# A minibinder against chorismate mutase from Rhodoblastus

The starting design is a 71-residue minibinder that lays two helices against a loop and the neighboring helices of Rhodoblastus chorismate mutase.

Target sequence: MSADETLAPNPEMAALRQKIDALDVELVDLLAERQRCIESAAEIKTRIGWPARIPPRVAEVLDRVGVRAREKKLDEELARSIWTTLVEWSIGYEERLMRSKDRA

Starting design: SPSNLTPEDIEESRSMLRLAYRFMRDVERRREAARAAGGEAGEREARKLLDEFQELKAMAAHIERILRAQQ

This is the structural model for those sequences.
């Protein structure tokens, strides 16, 4: 086996990587939209006096994501891990936004 | 803290409070079951459920304070 054979481009793999890269762009776009919704949620929570963390809603989000993952044959453990990270980051982000508005 | 919530805001808050208490009852039942099961796994699950209960309690207490300010 020569190094040239190992280093030669694989057209099938290259095409797959391009597809994955395109999917990652779409995922980032959707996450950015989700972040805008979280910012709006922080504004609403500030107005009505709610805390950022709403445990029943956290449970609902993770349950809905789990159901959808099964429907789409996405590994459920992976989906729940990703959304746990997203939810926890979002709560922290909301808390930061809401604290800045309370001090104004 | 807000002091002049709309009737819709108040009802939404009351609805969330009712939901929080339902979740607290379920978490407490599950915690009792975990402790009855025993062992390291049961104790670990019971500690996790206690944390969940405390989060629900903190949210409920927060919303209760807001609603009392509206009376």
């Amino acid at each position: 086996m020569s190094a040239d054979e190992t280093l030669a481009p694989n057209p099938e793999m290259a095409a797959l990587r391009q597809k994955i890269d395109a999917l990652d762009v779409e995922l980032v776009d959707l996450l950015a939209e989700r972040q805008r919704c979280i910012e709006s949620a922080a504004e609403i929570k500030t107005r009505i006096g709610w805390p950022a963390r709403i445990p029943p809603r956290v449970a609902e989000v993770l349950d809905r994501v789990g159901v959808r993952a099964r429907e789409k044959k996405l590994d459920e453990e992976l989906a729940r891990s990703i959304w746990t990270t997203l939810v926890e980051w979002s709560i922290g982000y909301e808390e930061r936004l809401m604290r800045s508005k309370d001090r104004a | 803290s807000p002091s002049n919530l709309t009737p819709e805001d108040i009802e939404e808050s009351r609805s969330m409070l009712r939901l929080a208490y339902r979740f607290m009852r379920d978490v407490e039942r599950r915690r009792e079951a975990a402790r009855a099961a025993g062992g390291e796994a049961g104790e670990r699950e019971a500690r996790k459920l206690l944390d969940e209960f405390q989060e629900l309690k903190a949210m409920a207490a927060h919303i209760e304070r807001i609603l009392r300010a509206q009376q």

On the binder's first helix, Asp9 forms a salt bridge with target Arg47, Ser13 hydrogen-bonds to target Trp50, and Met16 lies against target Trp50, Ile54 and Pro56. On its second helix, Leu56 and Met59 cover target Pro55 and Pro56, while His62 hydrogen-bonds to the backbone of target Gly49.

All structures and changes in binding described here are computed, and none has been confirmed by measurement. Each step makes one or more swaps in the best design so far and is compared with it.

## Around the target's loop

Problem: What happens with S13L, on the binder's first helix?

Solution: It is predicted to weaken binding greatly. The binder's Ser13 touched target Trp50 and hydrogen-bonded to it, but with leucine the model finds no reliable placement for the binder. There may be too little room for a bulky side chain here, though that is only an inference.

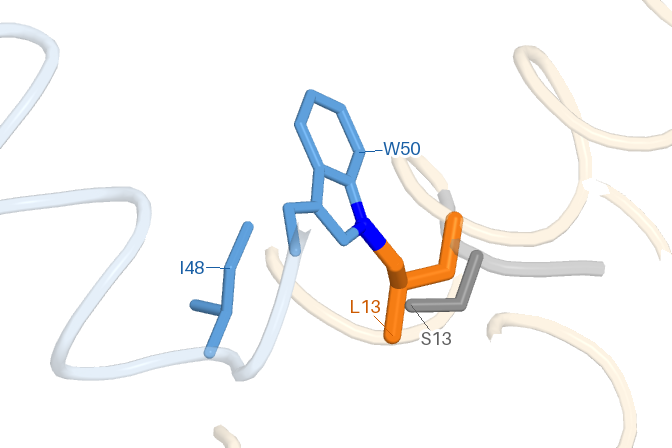
Close-up of S13L near target Ile48 and Trp50, with the old side chain gray, the new one orange and the target's residues blue. Throughout, dashed lines are the polar contacts of just the one model drawn; only those that persist from model to model count as bonds in the text.

Problem: How does S13A + M59F, with a swap on each helix, fare?

Solution: This design is far less likely to bind, by the model. The binder's Ala13 has no hydroxyl for a hydrogen bond and only grazes target Trp50. Its Phe59 meets the same target residues as methionine did: Pro51, Ile54, Pro55 and Pro56. The blame cannot be divided between the swaps.

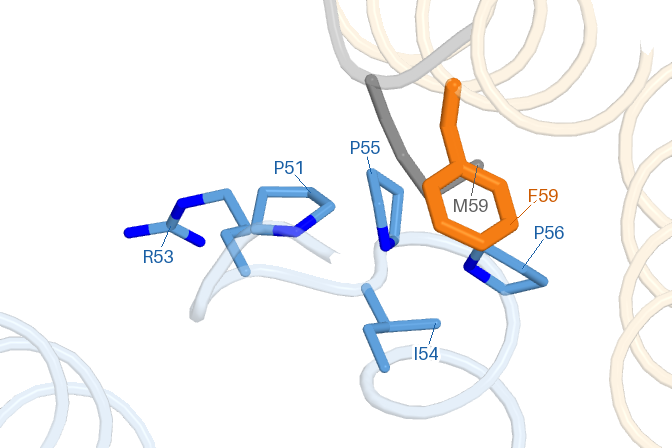
Close-up of M59F with target Pro51, Arg53, Ile54, Pro55 and Pro56.

Problem: What about L5I + M59I, which puts isoleucine in the binder's N-terminal loop and second helix?

Solution: The pair is predicted to diminish binding. Both isoleucines keep their predecessors' partners, but the binder's Pro2 leaves target Ile48 and Gly49, and its Ser13 loses the hydrogen bond. Isoleucine branches close to the backbone and may fit less easily at either site.

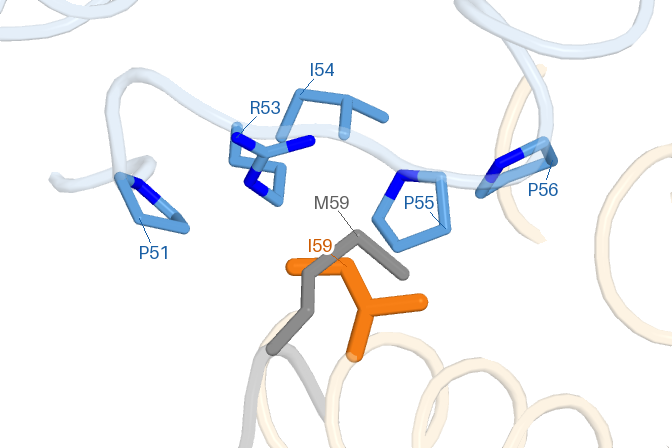
Close-up of M59I with target Pro51, Arg53, Ile54, Pro55 and Pro56.

## Along the binder's first helix

Problem: Does the charge reversal D26R matter?

Solution: It is predicted to be damaging. Neither side chain makes lasting contact with the target, and the only loss is between binder Ile63 and target Trp50. The contacts do not readily explain this result.

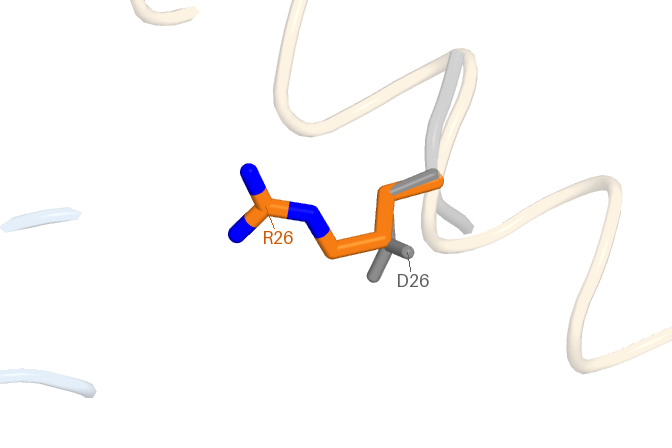
Close-up of D26R, with no target residue near enough to be drawn.

Problem: What does an arginine do further back along that helix, in S15R?

Solution: This swap is predicted to strengthen binding, and it is carried forward. The binder's Ser15 had no lasting partner, whereas Arg15 reaches target Glu60 and forms a salt bridge. That pairing seems to outweigh the nearby positive charges of target Arg57 and Arg64.

The binder's Met16, Leu19 and Ala20 also gain contacts with target Arg57, Glu60 and Pro56, respectively. Its Glu12 and Ser13 let go of target Trp50, so the Ser13 hydrogen bond appears dispensable.

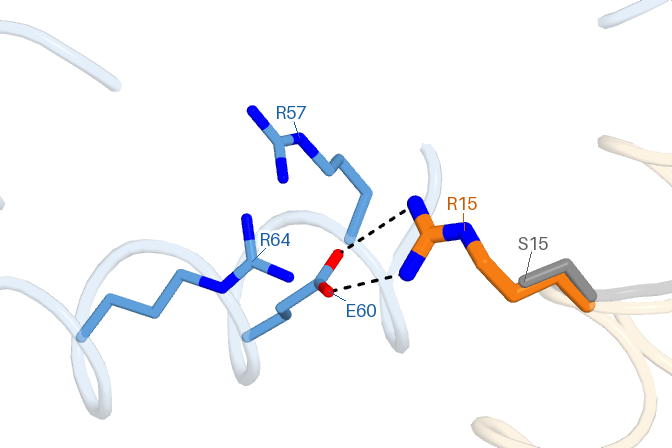
Close-up of S15R with target Arg57, Glu60 and Arg64, the old binder laid onto the new pose.

## Across the target's prolines and the helix they begin

Problem: With the binder's Arg15 in place, how does M59F fare alone?

Solution: The model expects it to weaken binding. The binder's Phe59 keeps methionine's contacts with target Pro51, Ile54, Pro55 and Pro56 but loses Trp50. The binder's Ser13 regains its hydrogen bond, while Arg15 loses its salt bridge. Flexible, unbranched methionine may follow this uneven surface better than a rigid ring, which would also fit the isoleucine result.

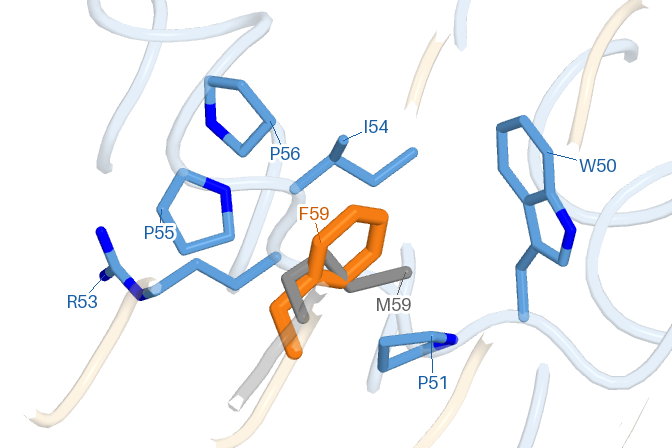
Close-up of M59F with target Trp50, Pro51, Arg53, Ile54, Pro55 and Pro56.

Problem: What follows from A20S + F23Y, which adds two hydroxyls to the first helix?

Solution: The pair is predicted to boost binding, and both swaps are kept. The binder's Ser20 touches target Pro56, as alanine did. Its Phe23 had come to rest against target Ala59, Glu60 and Asp63. Tyr23 keeps those partners, adds Pro56 and hydrogen-bonds to Asp63.

Tyrosine plausibly suits a site where a nonpolar patch ends in a carboxylate, although this step does not separate its effect from the serine's.

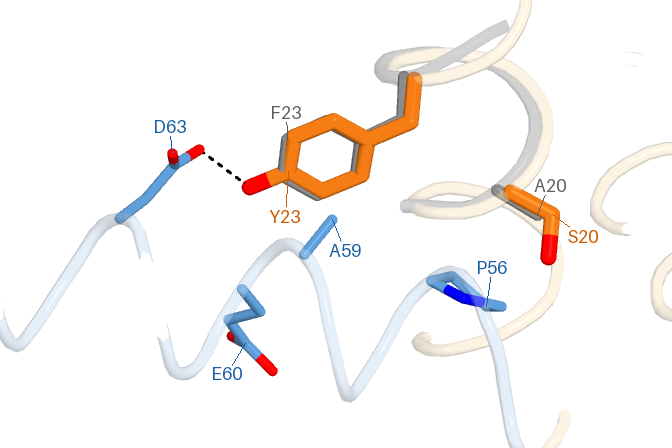
Close-up of A20S + F23Y with target Pro56, Ala59, Glu60 and Asp63.

Problem: How does L19F + Y23F, placing phenylalanines one turn apart, compare?

Solution: It is predicted to be severely damaging. The binder's Phe19 touches target Pro56, where leucine touched Glu60. Its Phe23 keeps target Pro56 and Ala59 but loses Glu60 and Asp63, hydrogen bond included. The Arg15 salt bridge goes too, suggesting that one or both swaps draw the helix away from the target's acidic patch.

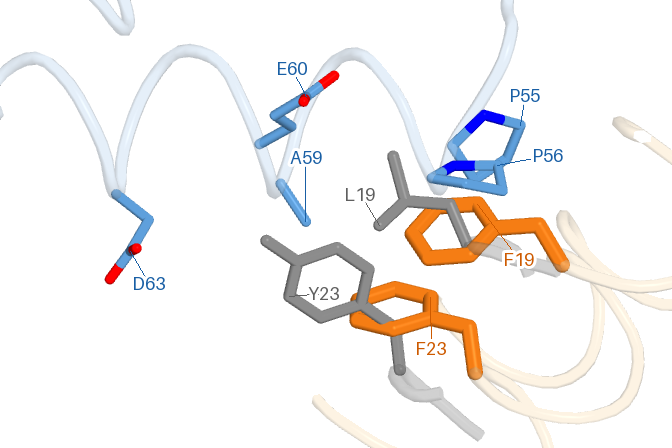
Close-up of L19F + Y23F with target Pro55, Pro56, Ala59, Glu60 and Asp63.

## The charged edges

Problem: What comes of D9E, which lengthens an acid at the start of the first helix?

Solution: It is predicted to be tolerated, with binding about unchanged, and the design keeps Asp9. The binder's Glu9 preserves the salt bridge to target Arg47 but gives up Ile48, while other binder residues gain contact with target Trp50. Charge seems to matter more here than exact length.

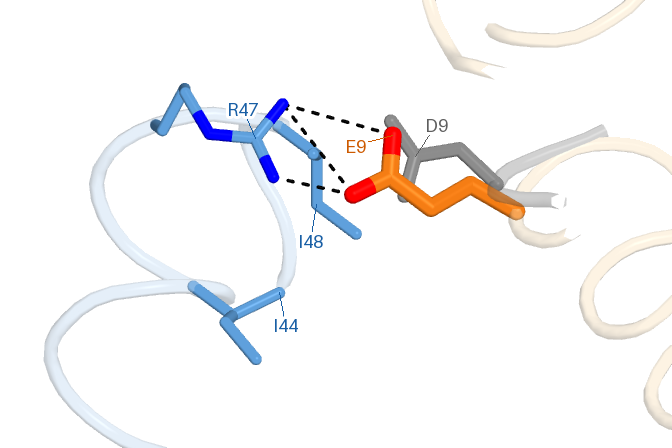
Close-up of D9E with target Ile44, Arg47 and Ile48.

Problem: How do the conservative swaps L19M + E55D turn out?

Solution: Together they make the design less likely to bind, by the model. The binder's Met19 still touches target Glu60, and its Asp55 still touches target Pro55. Binder Glu12 even gains target Trp50. The contacts leave the decline unexplained.

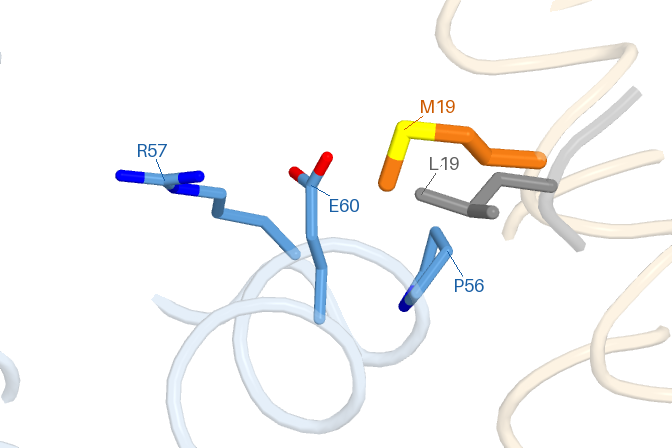
Close-up of L19M with target Pro56, Arg57 and Glu60.

## Between target Pro56 and Asp63

Problem: What is the effect of S20A + Y23T, which shrinks two side chains on the first helix?

Solution: Predicted binding weakens sharply. The binder's Ala20 loses steady contact with target Pro56, and its Thr23 only brushes that proline. Threonine has a hydroxyl but is probably too short to carry it to target Asp63. The binder's Arg15 also loses its salt bridge.

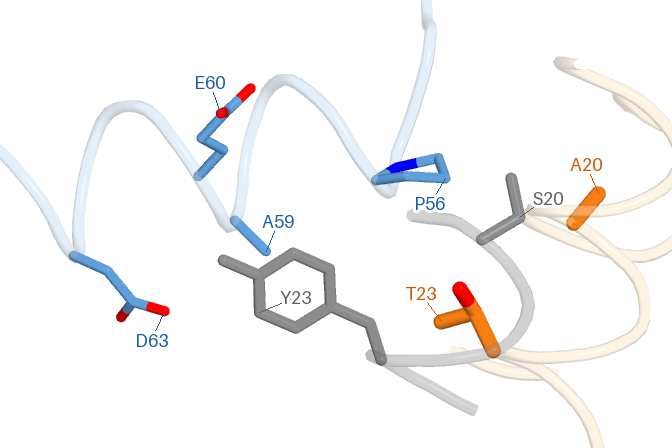
Close-up of S20A + Y23T with target Pro56, Ala59, Glu60 and Asp63.

Problem: What about Y23M + H62W, which removes a ring from the first helix and enlarges one on the second?

Solution: The combination is predicted to diminish binding. The binder's Met23 reaches target Pro56 and Ala59 but not Glu60 or Asp63. Its Trp62 retains histidine's hydrogen bond to the backbone of target Gly49 and adds contact with Pro51. Losing the tyrosine is a plausible cause, but neither swap is tested alone.

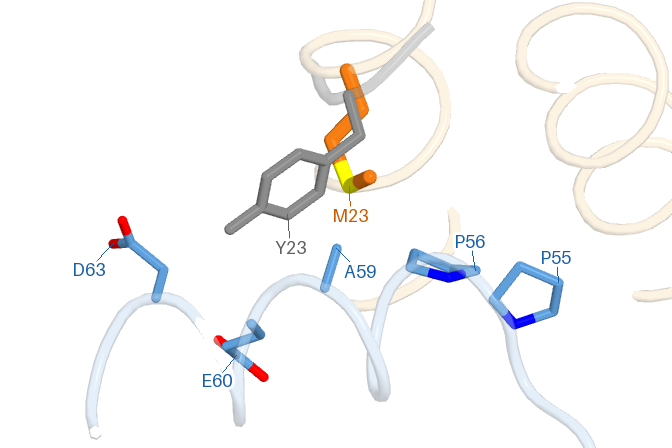
Close-up of Y23M with target Pro55, Pro56, Ala59, Glu60 and Asp63.

Problem: How does P2D + Y23A, in the N-terminal loop and first helix, fare?

Solution: The model expects it to be very damaging. The binder's position 2 has no lasting target contact before or after, while Ala23 loses all of tyrosine's. Binder Glu55 also leaves target Pro55. The missing ring is the likelier explanation, though an indirect effect of P2D remains possible.

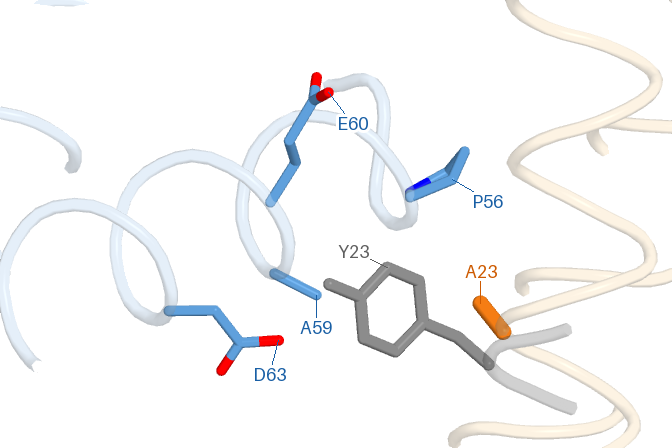
Close-up of Y23A with target Pro56, Ala59, Glu60 and Asp63.

## Beside target Trp50 and Ile54

Problem: What happens when M16Q + L56R puts a polar side chain on each helix?

Solution: This design is much less likely to bind, by the model, which cannot place it with confidence. The binder's Met16 had lain against target Trp50, Ile54, Pro56 and Arg57, and its Leu56 against target Pro55 and Pro56. Burying an amide or a charge on this largely nonpolar surface is probably costly, and either swap could be responsible.

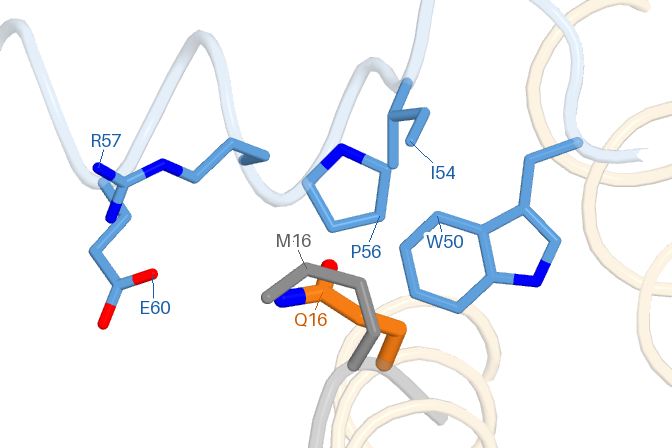
Close-up of M16Q with target Trp50, Ile54, Pro56, Arg57 and Glu60.

Problem: What does E12Y, trading an acid for a ring on the first helix, do?

Solution: It is predicted to weaken binding. The binder's Glu12 hardly reached target Trp50, whereas Tyr12 rests against it, joined by binder Ser13, Met59 and Ile63. These gains do not explain the outcome, and they show that more contact need not improve a prediction.

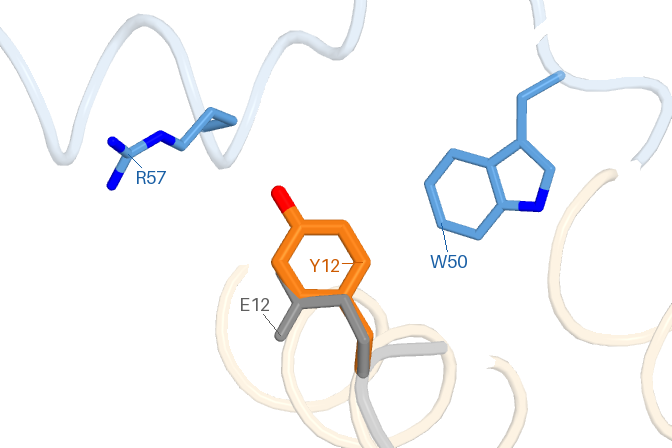
Close-up of E12Y with target Trp50 and Arg57.

Problem: What about M16F, which keeps that first-helix position nonpolar?

Solution: It is predicted to diminish binding drastically. The binder's Met16 fitted among target Trp50, Ile54, Pro56 and Arg57, but phenylalanine yields no dependable bound arrangement. Taken with the glutamine variant, this suggests that the site needs a slim, flexible shape as well as nonpolar chemistry.

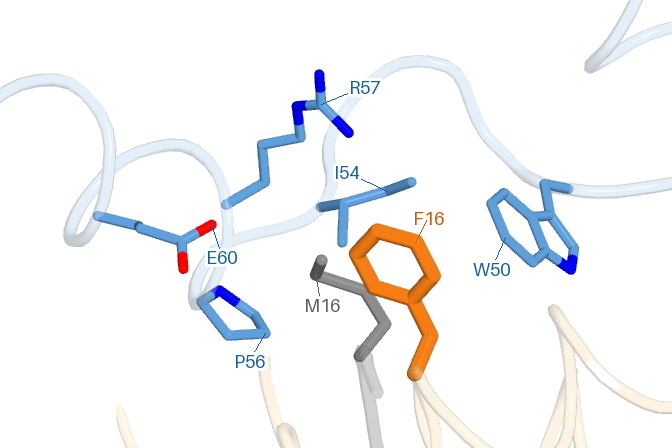
Close-up of M16F with target Trp50, Ile54, Pro56, Arg57 and Glu60.

## The resulting interface

The best design overall carries S15R + A20S + F23Y. It is predicted to bind more strongly than the starting design, and its interface is modelled with confidence.

Final design: SPSNLTPEDIEESRRMLRLSYRYMRDVERRREAARAAGGEAGEREARKLLDEFQELKAMAAHIERILRAQQ

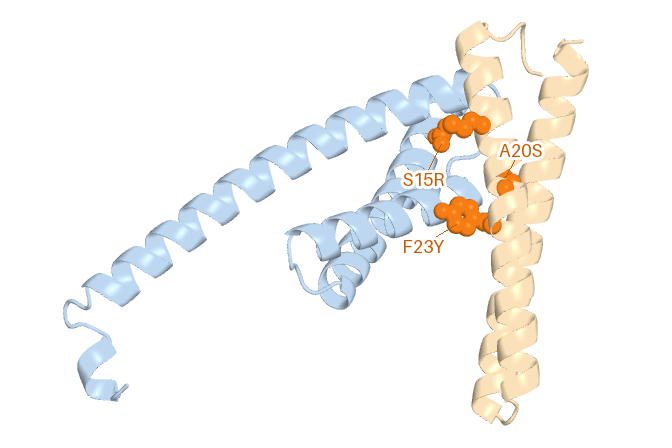
The whole final complex, with the target pale blue, the binder pale orange and the side chains that differ from the start shown as orange spheres.

The predictions favor a nonpolar center with polar anchors around it. Over the target's stretch from Trp50 to Pro56, they favor flexible methionines at binder positions 16 and 59. The binder's Leu56 and small Ser20 also lie against target Pro56, though neither is tested alone.

At the target's acidic patch, they favor the binder's Arg15 pairing with Glu60, with Leu19 alongside and Tyr23 reaching Asp63. At the other edge, either acid at binder position 9 pairs with target Arg47, and the binder's His62 hydrogen-bonds to the backbone of target Gly49.

On the binder, the predictions argue against phenylalanine at 16 or 59, leucine at 13, tyrosine at 12 and arginine at 26. From paired swaps, they also caution against polar residues at 16 and 56 and against replacing Tyr23. Above all, they favor keeping the hold on target Glu60 and Asp63 over adding contact with target Trp50.